# Shaping a minibinder for a DUF192 protein

The target is a DUF192 domain-containing protein from Actinomycetota, possibly one domain of a longer chain. Its binding site consists mostly of loops, where hydrophobic and polar side chains mix, plus an arginine on a helix. Every structure and outcome here comes from computation, and none has been confirmed by experiment.

Target sequence: MREVRIVNLTRDSVLAEKAAVAETPGSRRRGLLGTDCLETGGGLLILPCRQVHTFGMRYPIDVVFVDESWAVRRVSHNMKPGRLGALVLSSRAVIELPAGRAMDTQTQAGDILDALPVRGRR

The starting binder, 79 residues long: MEEKVLNAFIELAKKSKDKEVAKEYLELGPKMKEVAKKNSELGQMALNLIEDWERAGGQPSIEELLNILKEFYSQVEAQ

Modelled complex:
């Protein structure tokens, strides 16, 4: 899977330094299944996507819904394993993050996000 | 599509050890069939939830999956 850096332009913050992009039917359906955690600075960008679930997951996540303009439509904090997320019809993509990341960056509905190239090694 | 949805709920009822849970699956199935008849995308999303539950090894429990599918139906109705 390709990777992107996800930033919150409104808050001048970084949601994920390296988020995998799930943009094929198989990768969208697999999601984070089979993983024990998201790495610090990690995430998953799922597109297209209007709803997620956490069936088979072993840890909680934050879920951020964005529309075609990359405006945040909804944030679900600390979504526990084995749950069904909100159905957000205006959503075109979903970003899954370590639990607490959306709060730490003060990310909320109306914020504008962007997906950028992953920064090179320094 | 709608027939696949109804059959999936019948199969979930057959897998349920608790007779009241099985009864609730059989009651929800026709409602979800009507959802799928009106909007095939929503029907496919319901089938995907069940398939993903199976791929996750039947987790959460089949009783909890009933509550989840009832929630999905409620979310659809609120649209």
């Amino acid at each position: 899977m390709r990777e992107v850096r996800i930033v919150n332009l409104t808050r001048d913050s970084v949601l994920a330094e390296k988020a995998a992009v799930a943009e094929t039917p198989g990768s969208r359906r697999r999601g984070l299944l089979g993983t024990d955690c998201l790495e610090t600075g990690g995430g998953l960008l799922i597109l297209p996507c209007r709803q997620v679930h956490t069936f088979g997951m072993r840890y909680p996540i934050d879920v951020v819904f964005v529309d075609e303009s990359w405006a945040v439509r909804r944030v679900s904090h600390n979504m526990k394993p084995g749950r069904l997320g909100a159905l957000v019809l205006s959503s075109r993509a979903v970003i899954e993050l370590p639990a607490g990341r959306a709060m730490d960056t003060q990310t909320q509905a109306g914020d504008i996000l962007d997906a950028l190239p992953v920064r090179g090694r320094r | 599509m709608e027939e696949k949805v109804l059959n999936a709920f019948i199969e979930l009822a057959k897998k349920s050890k608790d007779k009241e849970v099985a009864k609730e699956y059989l009651e929800l199935g026709p409602k979800m069939k009507e959802v799928a008849k009106k909007n095939s995308e929503l029907g496919q999303m319901a089938l995907n939830l069940i398939e993903d539950w199976e791929r996750a090894g039947g987790q959460p429990s089949i009783e909890e999956l009933l509550n989840i599918l009832k929630e999905f139906y409620s979310q659809v109705e609120a649209q």

Each step applies its edits to the running best, initially this starting design.

## Helices 3 and 4 along the target's loops

On the binder's helix 3, Glu41 forms a salt bridge with the target's Arg50, and Leu49 rests against the target's His53, Phe55 and Leu84. Binder Ile68, on helix 4, also touches the latter two. Does changing glutamate 41 to tyrosine, leucine 49 to lysine and isoleucine 68 to alanine make the binder less effective?

Yes, it is predicted to be far less effective, with no reliable bound arrangement. Losing a charge pair, placing a charge among hydrophobic groups and shrinking a packing residue could each contribute.

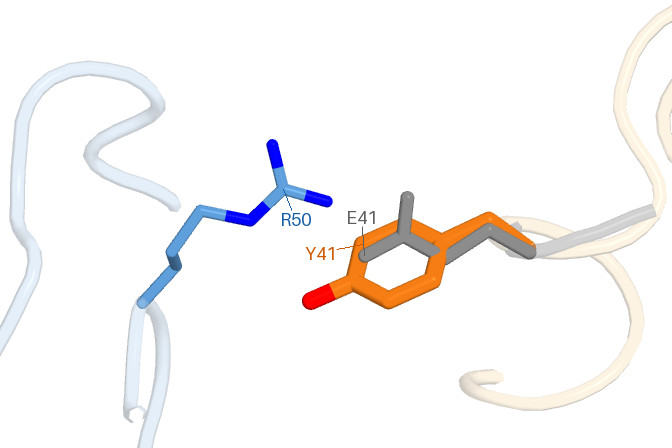
Glutamate 41 to tyrosine, overlaid on the earlier pose beside target Arg50, with the old side chain gray, the new one orange and the target blue. In every panel, a dashed line is a polar contact in that particular model; the text goes by what most predictions agree on, which may be fewer bonds.

Near Leu49, the binder's Glu51 pairs with the target's Arg29, while its loop residue Gln59 only grazes the target's Phe55. Do the edits leucine 49 to glycine, glutamate 51 to glutamine and glutamine 59 to serine compromise binding?

Yes, predicted binding suffers badly, and the binder cannot be placed with confidence. Glycine offers no side chain and tends to destabilize helices, and glutamine lacks the charge for a salt bridge, so either may be responsible.

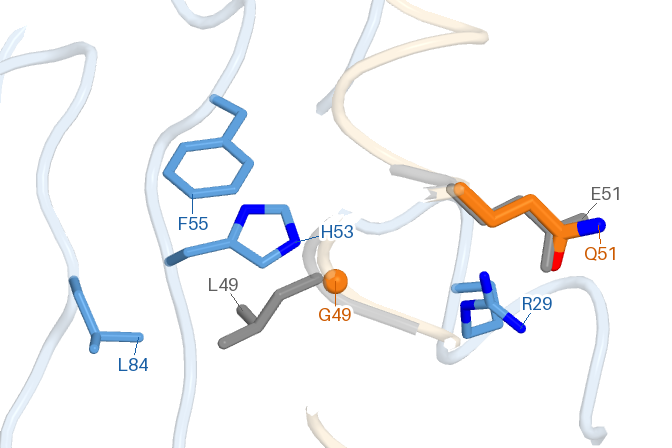
Leucine 49 to glycine and glutamate 51 to glutamine, overlaid on the earlier pose with target Arg29, His53, Phe55 and Leu84.

Binder Ala78, on helix 4, makes no consistent contact with the target. Does changing alanine 78 to serine reduce affinity?

No, predicted affinity seems steady. Serine also stays clear of the target, which probably explains the indifference. The starting design remains the running best.

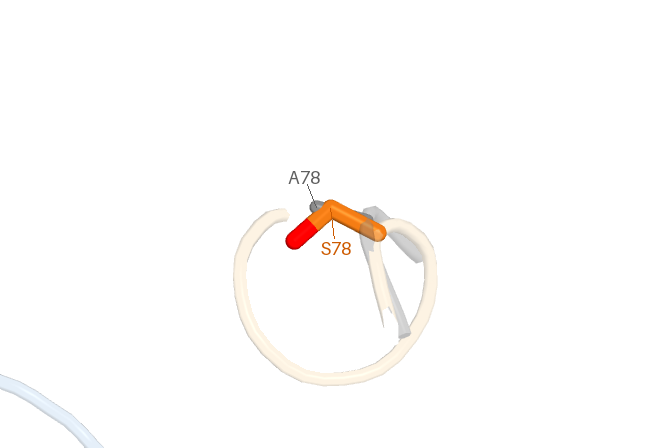
Alanine 78 to serine, with no target residue near enough to draw.

The binder's Asn48 lies against target Arg29. Its Gln75 hydrogen bonds to the target's Gln51 and Gly85 backbone and touches Leu87. With asparagine 48 to glutamine, the peripheral glutamine 59 to glutamate and glutamine 75 to valine, does the variant hold on more tightly?

Seemingly not; its predicted grip loosens greatly, and no trustworthy complex emerges. Valine's side chain cannot make Gln75's hydrogen bonds, a plausible cause, though the other edits may share the blame.

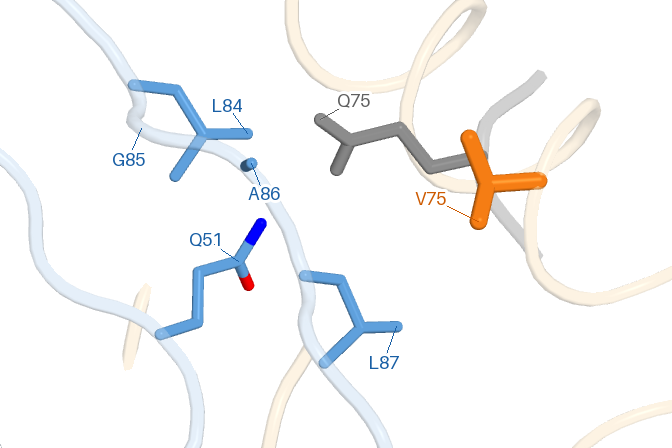
Glutamine 75 to valine, near target Gln51, Gly85 and Leu87.

## The surface around the target's Phe55 and Leu84

Binder Trp53, on helix 3, leans on target Phe55, and binder Ile68 spans target Phe55 and Leu84. Does combining tryptophan 53 to leucine, isoleucine 68 to phenylalanine and alanine 78 to serine strengthen the hold?

Yes, predicted binding strengthens, and all three edits enter the running best. Leu53 keeps the Phe55 contact, while Phe68 lies against the target's Arg83 and Leu84. Binder Gln75 now touches target Ala86, and both it and binder Gln79 hydrogen bond to the target's Leu87 backbone. Since serine 78 did little alone, a better hydrophobic fit at 53, 68 or both is the likely reason.

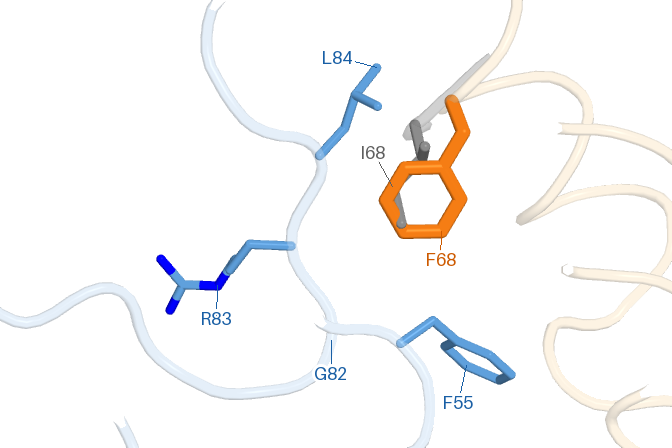
Isoleucine 68 to phenylalanine, among target Phe55, Gly82, Arg83 and Leu84.

Binder Asn48 still meets target Arg29, and on helix 4, Glu71 touches target Leu84 and Phe72 touches target Gln51. Do the edits asparagine 48 to glutamate, glutamate 71 to isoleucine and phenylalanine 72 to leucine make the binder less effective?

Yes, far less effective in the prediction. Glu48 and Ile71 keep their partners, but Leu72 merely brushes the target, and binder Phe68 shifts from target Arg83 to Phe55. The smaller side chain at 72 may leave a gap, though its effect is not isolated.

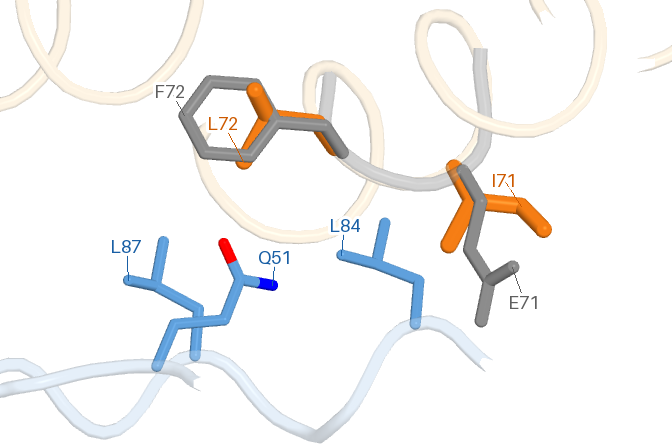
Phenylalanine 72 to leucine and glutamate 71 to isoleucine, beside target Gln51, Leu84 and Leu87.

Binder Asp52, on helix 3, makes a salt bridge to target Arg29 and a hydrogen bond to target His53. Binder Asn48 also touches that arginine, and Phe68 covers target Arg83 and Leu84. Does changing asparagine 48 to glutamine, aspartate 52 to isoleucine and phenylalanine 68 to tyrosine compromise binding?

Yes, modelled binding falls sharply. Gln48 loses steady contact, Ile52 only rests against target His53, and Tyr68 moves onto target Phe55. Even the binder's unedited Glu51 loses its salt bridge, suggesting that the polar network around Arg29 has come apart.

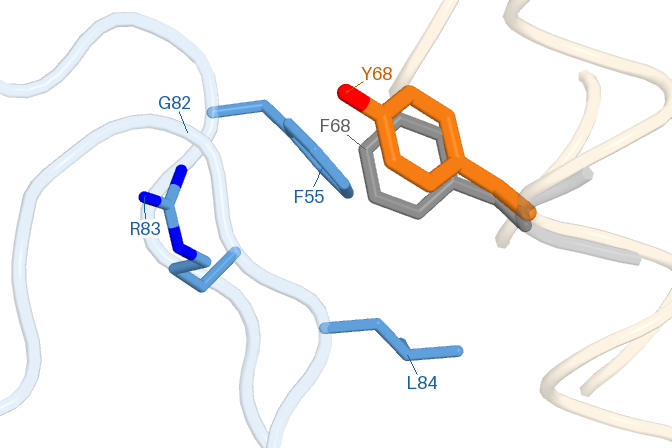
Phenylalanine 68 to tyrosine, with target Phe55, Gly82, Arg83 and Leu84.

## The binder's Leu49 and the surrounding interface

Binder Leu49 now sits against target His53 and Leu84. Binder Glu41 pairs with target Arg50, and Gln79, at the chain's end, meets the target's Leu87 backbone and Leu89. Do the edits glutamate 41 to leucine, leucine 49 to glutamine and glutamine 79 to phenylalanine reduce affinity?

Yes, predicted affinity drops steeply, leaving no dependable pose. Each edit swaps polar for hydrophobic character or the reverse, so any of them could mismatch its partner.

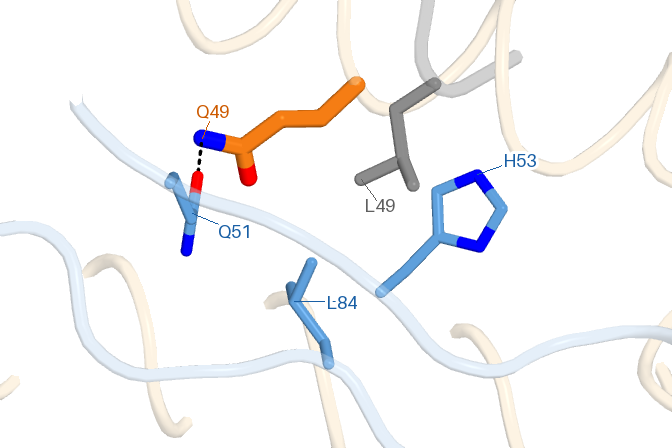
Leucine 49 to glutamine, near target Gln51, His53 and Leu84.

That same spot against target His53 and Leu84 can take an edit by itself. Does the leucine 49 to phenylalanine variant hold on more tightly?

Seemingly not; its predicted grip is much looser. The ring keeps both contacts and reaches target Gln51, but binder Asp52 loses its hydrogen bond to target His53, and binder Asn48 and Gln79 lose contacts too. Considering the lysine, glycine and glutamine variants as well, this position appears to need leucine's size and shape as much as its hydrophobicity.

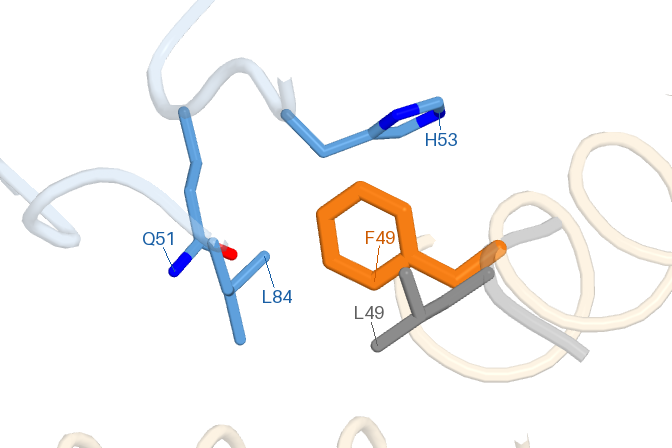
Leucine 49 to phenylalanine, beside target Gln51, His53 and Leu84.

The binder's Glu71 lies against target Leu84 without hydrogen bonding to it. Does changing glutamate 71 to glutamine strengthen the hold?

Yes, computed binding strengthens, and this becomes the running best. Gln71 keeps the packing and adds a hydrogen bond to the Leu84 backbone. The likely reason is that an amide can donate to a backbone carbonyl, which a charged glutamate cannot. The gain comes even though binder Gln75 and Gln79 lose their bonds to the target's Leu87 backbone.

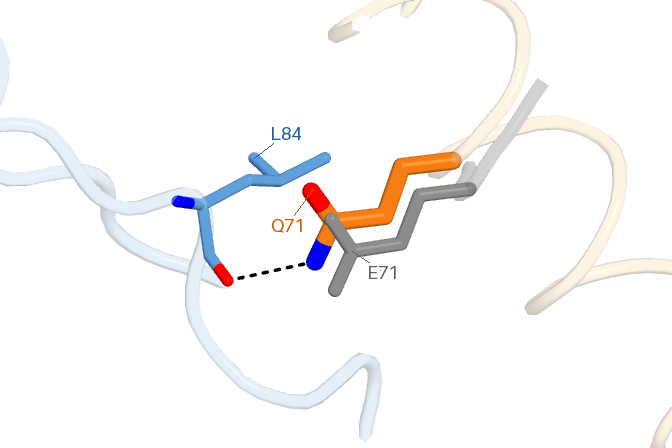
Glutamate 71 to glutamine, next to target Leu84.

Alongside that Gln71 bond, binder Phe68 now touches the target's Phe55, Gly82, Arg83 and Leu84, and Glu41 still pairs with target Arg50. Do the edits glutamate 41 to glutamine, phenylalanine 68 to isoleucine and glutamine 71 to valine make the binder less effective?

Yes, it is expected to be much less effective. Gln41 trades the salt bridge for a hydrogen bond, Ile68 reaches only Phe55 and Leu84, and Val71 packs without bonding to the backbone. These losses probably add up.

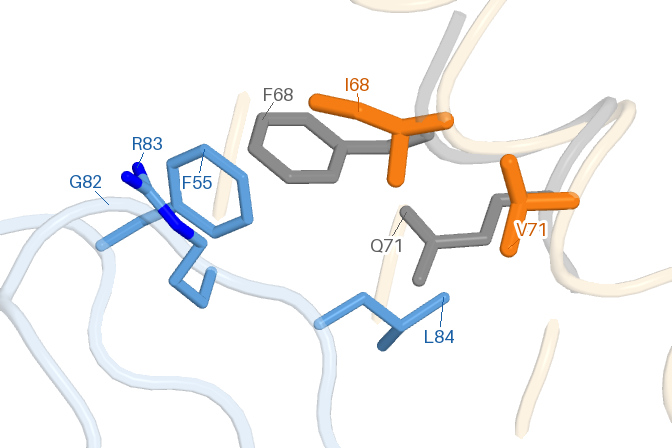
Phenylalanine 68 to isoleucine and glutamine 71 to valine, with target Phe55, Gly82, Arg83 and Leu84.

On helix 3, the binder's Leu49 touches target His53 and Leu84, its Glu51 pairs with target Arg29, and its Leu53 meets target Phe55. Does changing leucine 49 to phenylalanine, glutamate 51 to aspartate and leucine 53 to tyrosine compromise binding?

Yes, severely in the prediction, which finds no convincing placement. Phenylalanine 49 already did harm alone, so this says little about the shorter acid or the tyrosine.

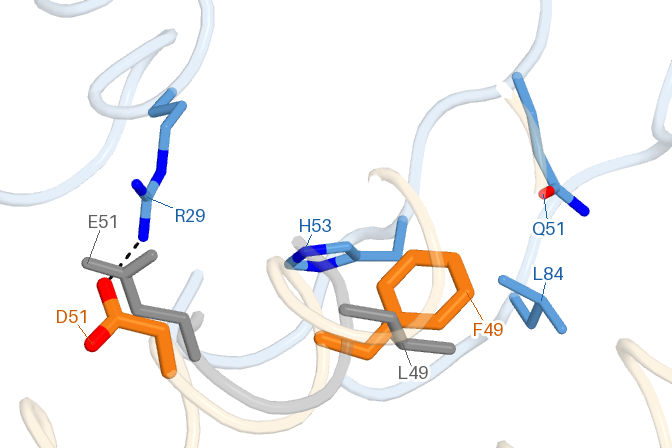
Leucine 49 to phenylalanine and glutamate 51 to aspartate, near target Arg29, Gln51, His53 and Leu84.

## The connecting loop and its flanking helices

Binder Pro60, in the loop between helices 3 and 4, touches target Phe55, whereas Leu65 and Asn67 on helix 4 have no lasting target contact. Do the edits proline 60 to isoleucine, leucine 65 to methionine and asparagine 67 to glycine reduce affinity?

No, predicted affinity seems to increase, and all three join the running best. Ile60 stays on Phe55, while Met65 and Gly67 remain out of contact. Binder Leu49 regains Phe55 and Asn48 hydrogen bonds to target Arg29, although Phe68 leaves target Leu84. The binder may settle better around Phe55, but no single edit can be credited.

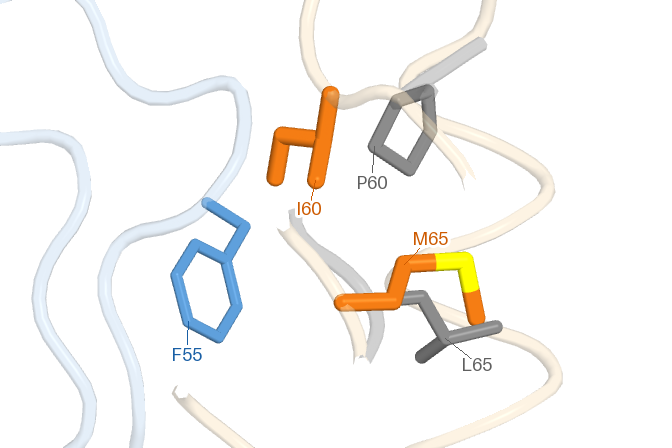
Proline 60 to isoleucine and leucine 65 to methionine, with target Phe55.

Binder Val21, on helix 2, has no steady target contact. Leu53 rests on target Phe55, and Gln75 bonds to target Gln51 and the Gly85 backbone. With valine 21 to glutamate, leucine 53 to phenylalanine and glutamine 75 to glutamate, does the variant hold on more tightly?

Seemingly not; the modelled grip loosens greatly. Glu21 makes no steady contact, and Phe53 touches target Phe55 while binder Leu49 loses it. Glu75 keeps only its packing on target Leu87, so the missing hydrogen bonds are a likely contributor.

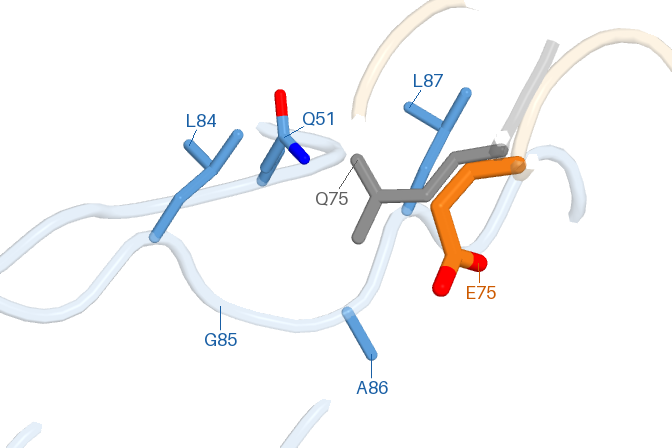
Glutamine 75 to glutamate, near target Gln51, Gly85 and Leu87.

Binder Gln75 thus links a target side chain, Gln51, to the target's backbone at Gly85. Does changing glutamine 75 to histidine, on its own, strengthen the hold?

No, predicted binding gets much weaker. His75 still bonds to Gln51 and touches target Leu84 and Leu87, but the Gly85 bond disappears, as does binder Gln71's bond to the Leu84 backbone. Like valine and glutamate, histidine apparently cannot reproduce the glutamine amide's bonding pattern.

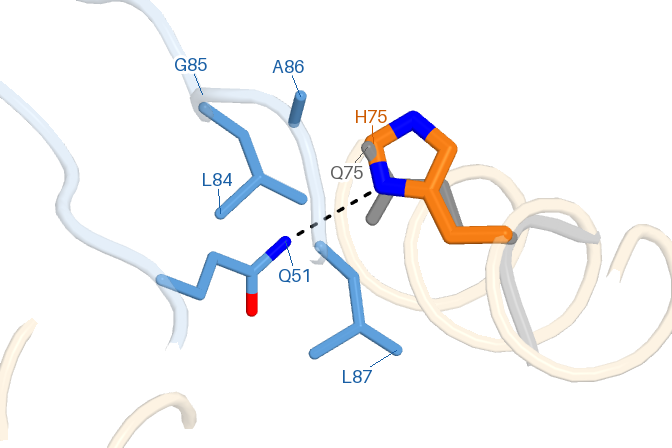
Glutamine 75 to histidine, among target Gln51, Leu84, Gly85 and Leu87.

Binder Leu53 packs against target Phe55. Does changing leucine 53 to isoleucine make the binder less effective?

No, it is predicted to be about equally effective. Isoleucine keeps the contact, suggesting that either branched shape fits. The running best retains leucine.

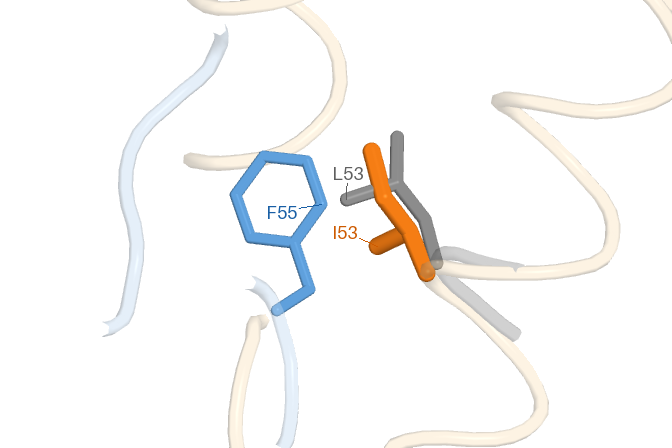
Leucine 53 to isoleucine, against target Phe55.

## What the target asks of a binder

The best design overall carries Leu53, Ile60, Met65, Gly67, Phe68, Gln71 and Ser78. It is predicted to bind far better than the start, with a confidently modelled interface.

Its sequence: MEEKVLNAFIELAKKSKDKEVAKEYLELGPKMKEVAKKNSELGQMALNLIEDLERAGGQISIEEMLGFLKQFYSQVESQ

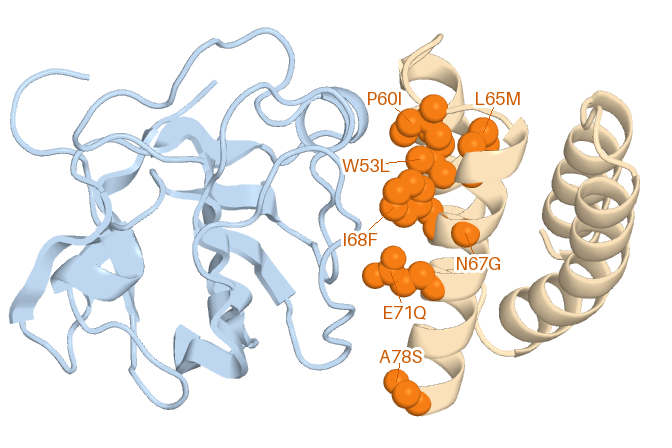
The whole final complex, with the target pale blue, the binder pale orange and side chains that differ from the start as orange spheres.

The predictions favor a hydrophobic cluster around the target's Phe55: leucine at binder position 49, leucine or isoleucine at 53, isoleucine at 60 and phenylalanine at 68. The choices at 60 and 68 rest on combined edits. They also favor glutamines at binder positions 71 and 75, which bond to the target's backbone at Leu84 and Gly85, with Gln75 and Phe72 also meeting target Gln51.

Around the target's arginines, the favored designs keep binder Glu41 facing Arg50, and Asn48, Glu51 and Asp52 facing Arg29, though none of these was edited alone. The clearest things to avoid are phenylalanine at 49 and histidine at 75. Variants that make 49 polar or tiny, shrink 72, or remove those acids also fare poorly in the predictions, always in company with other edits.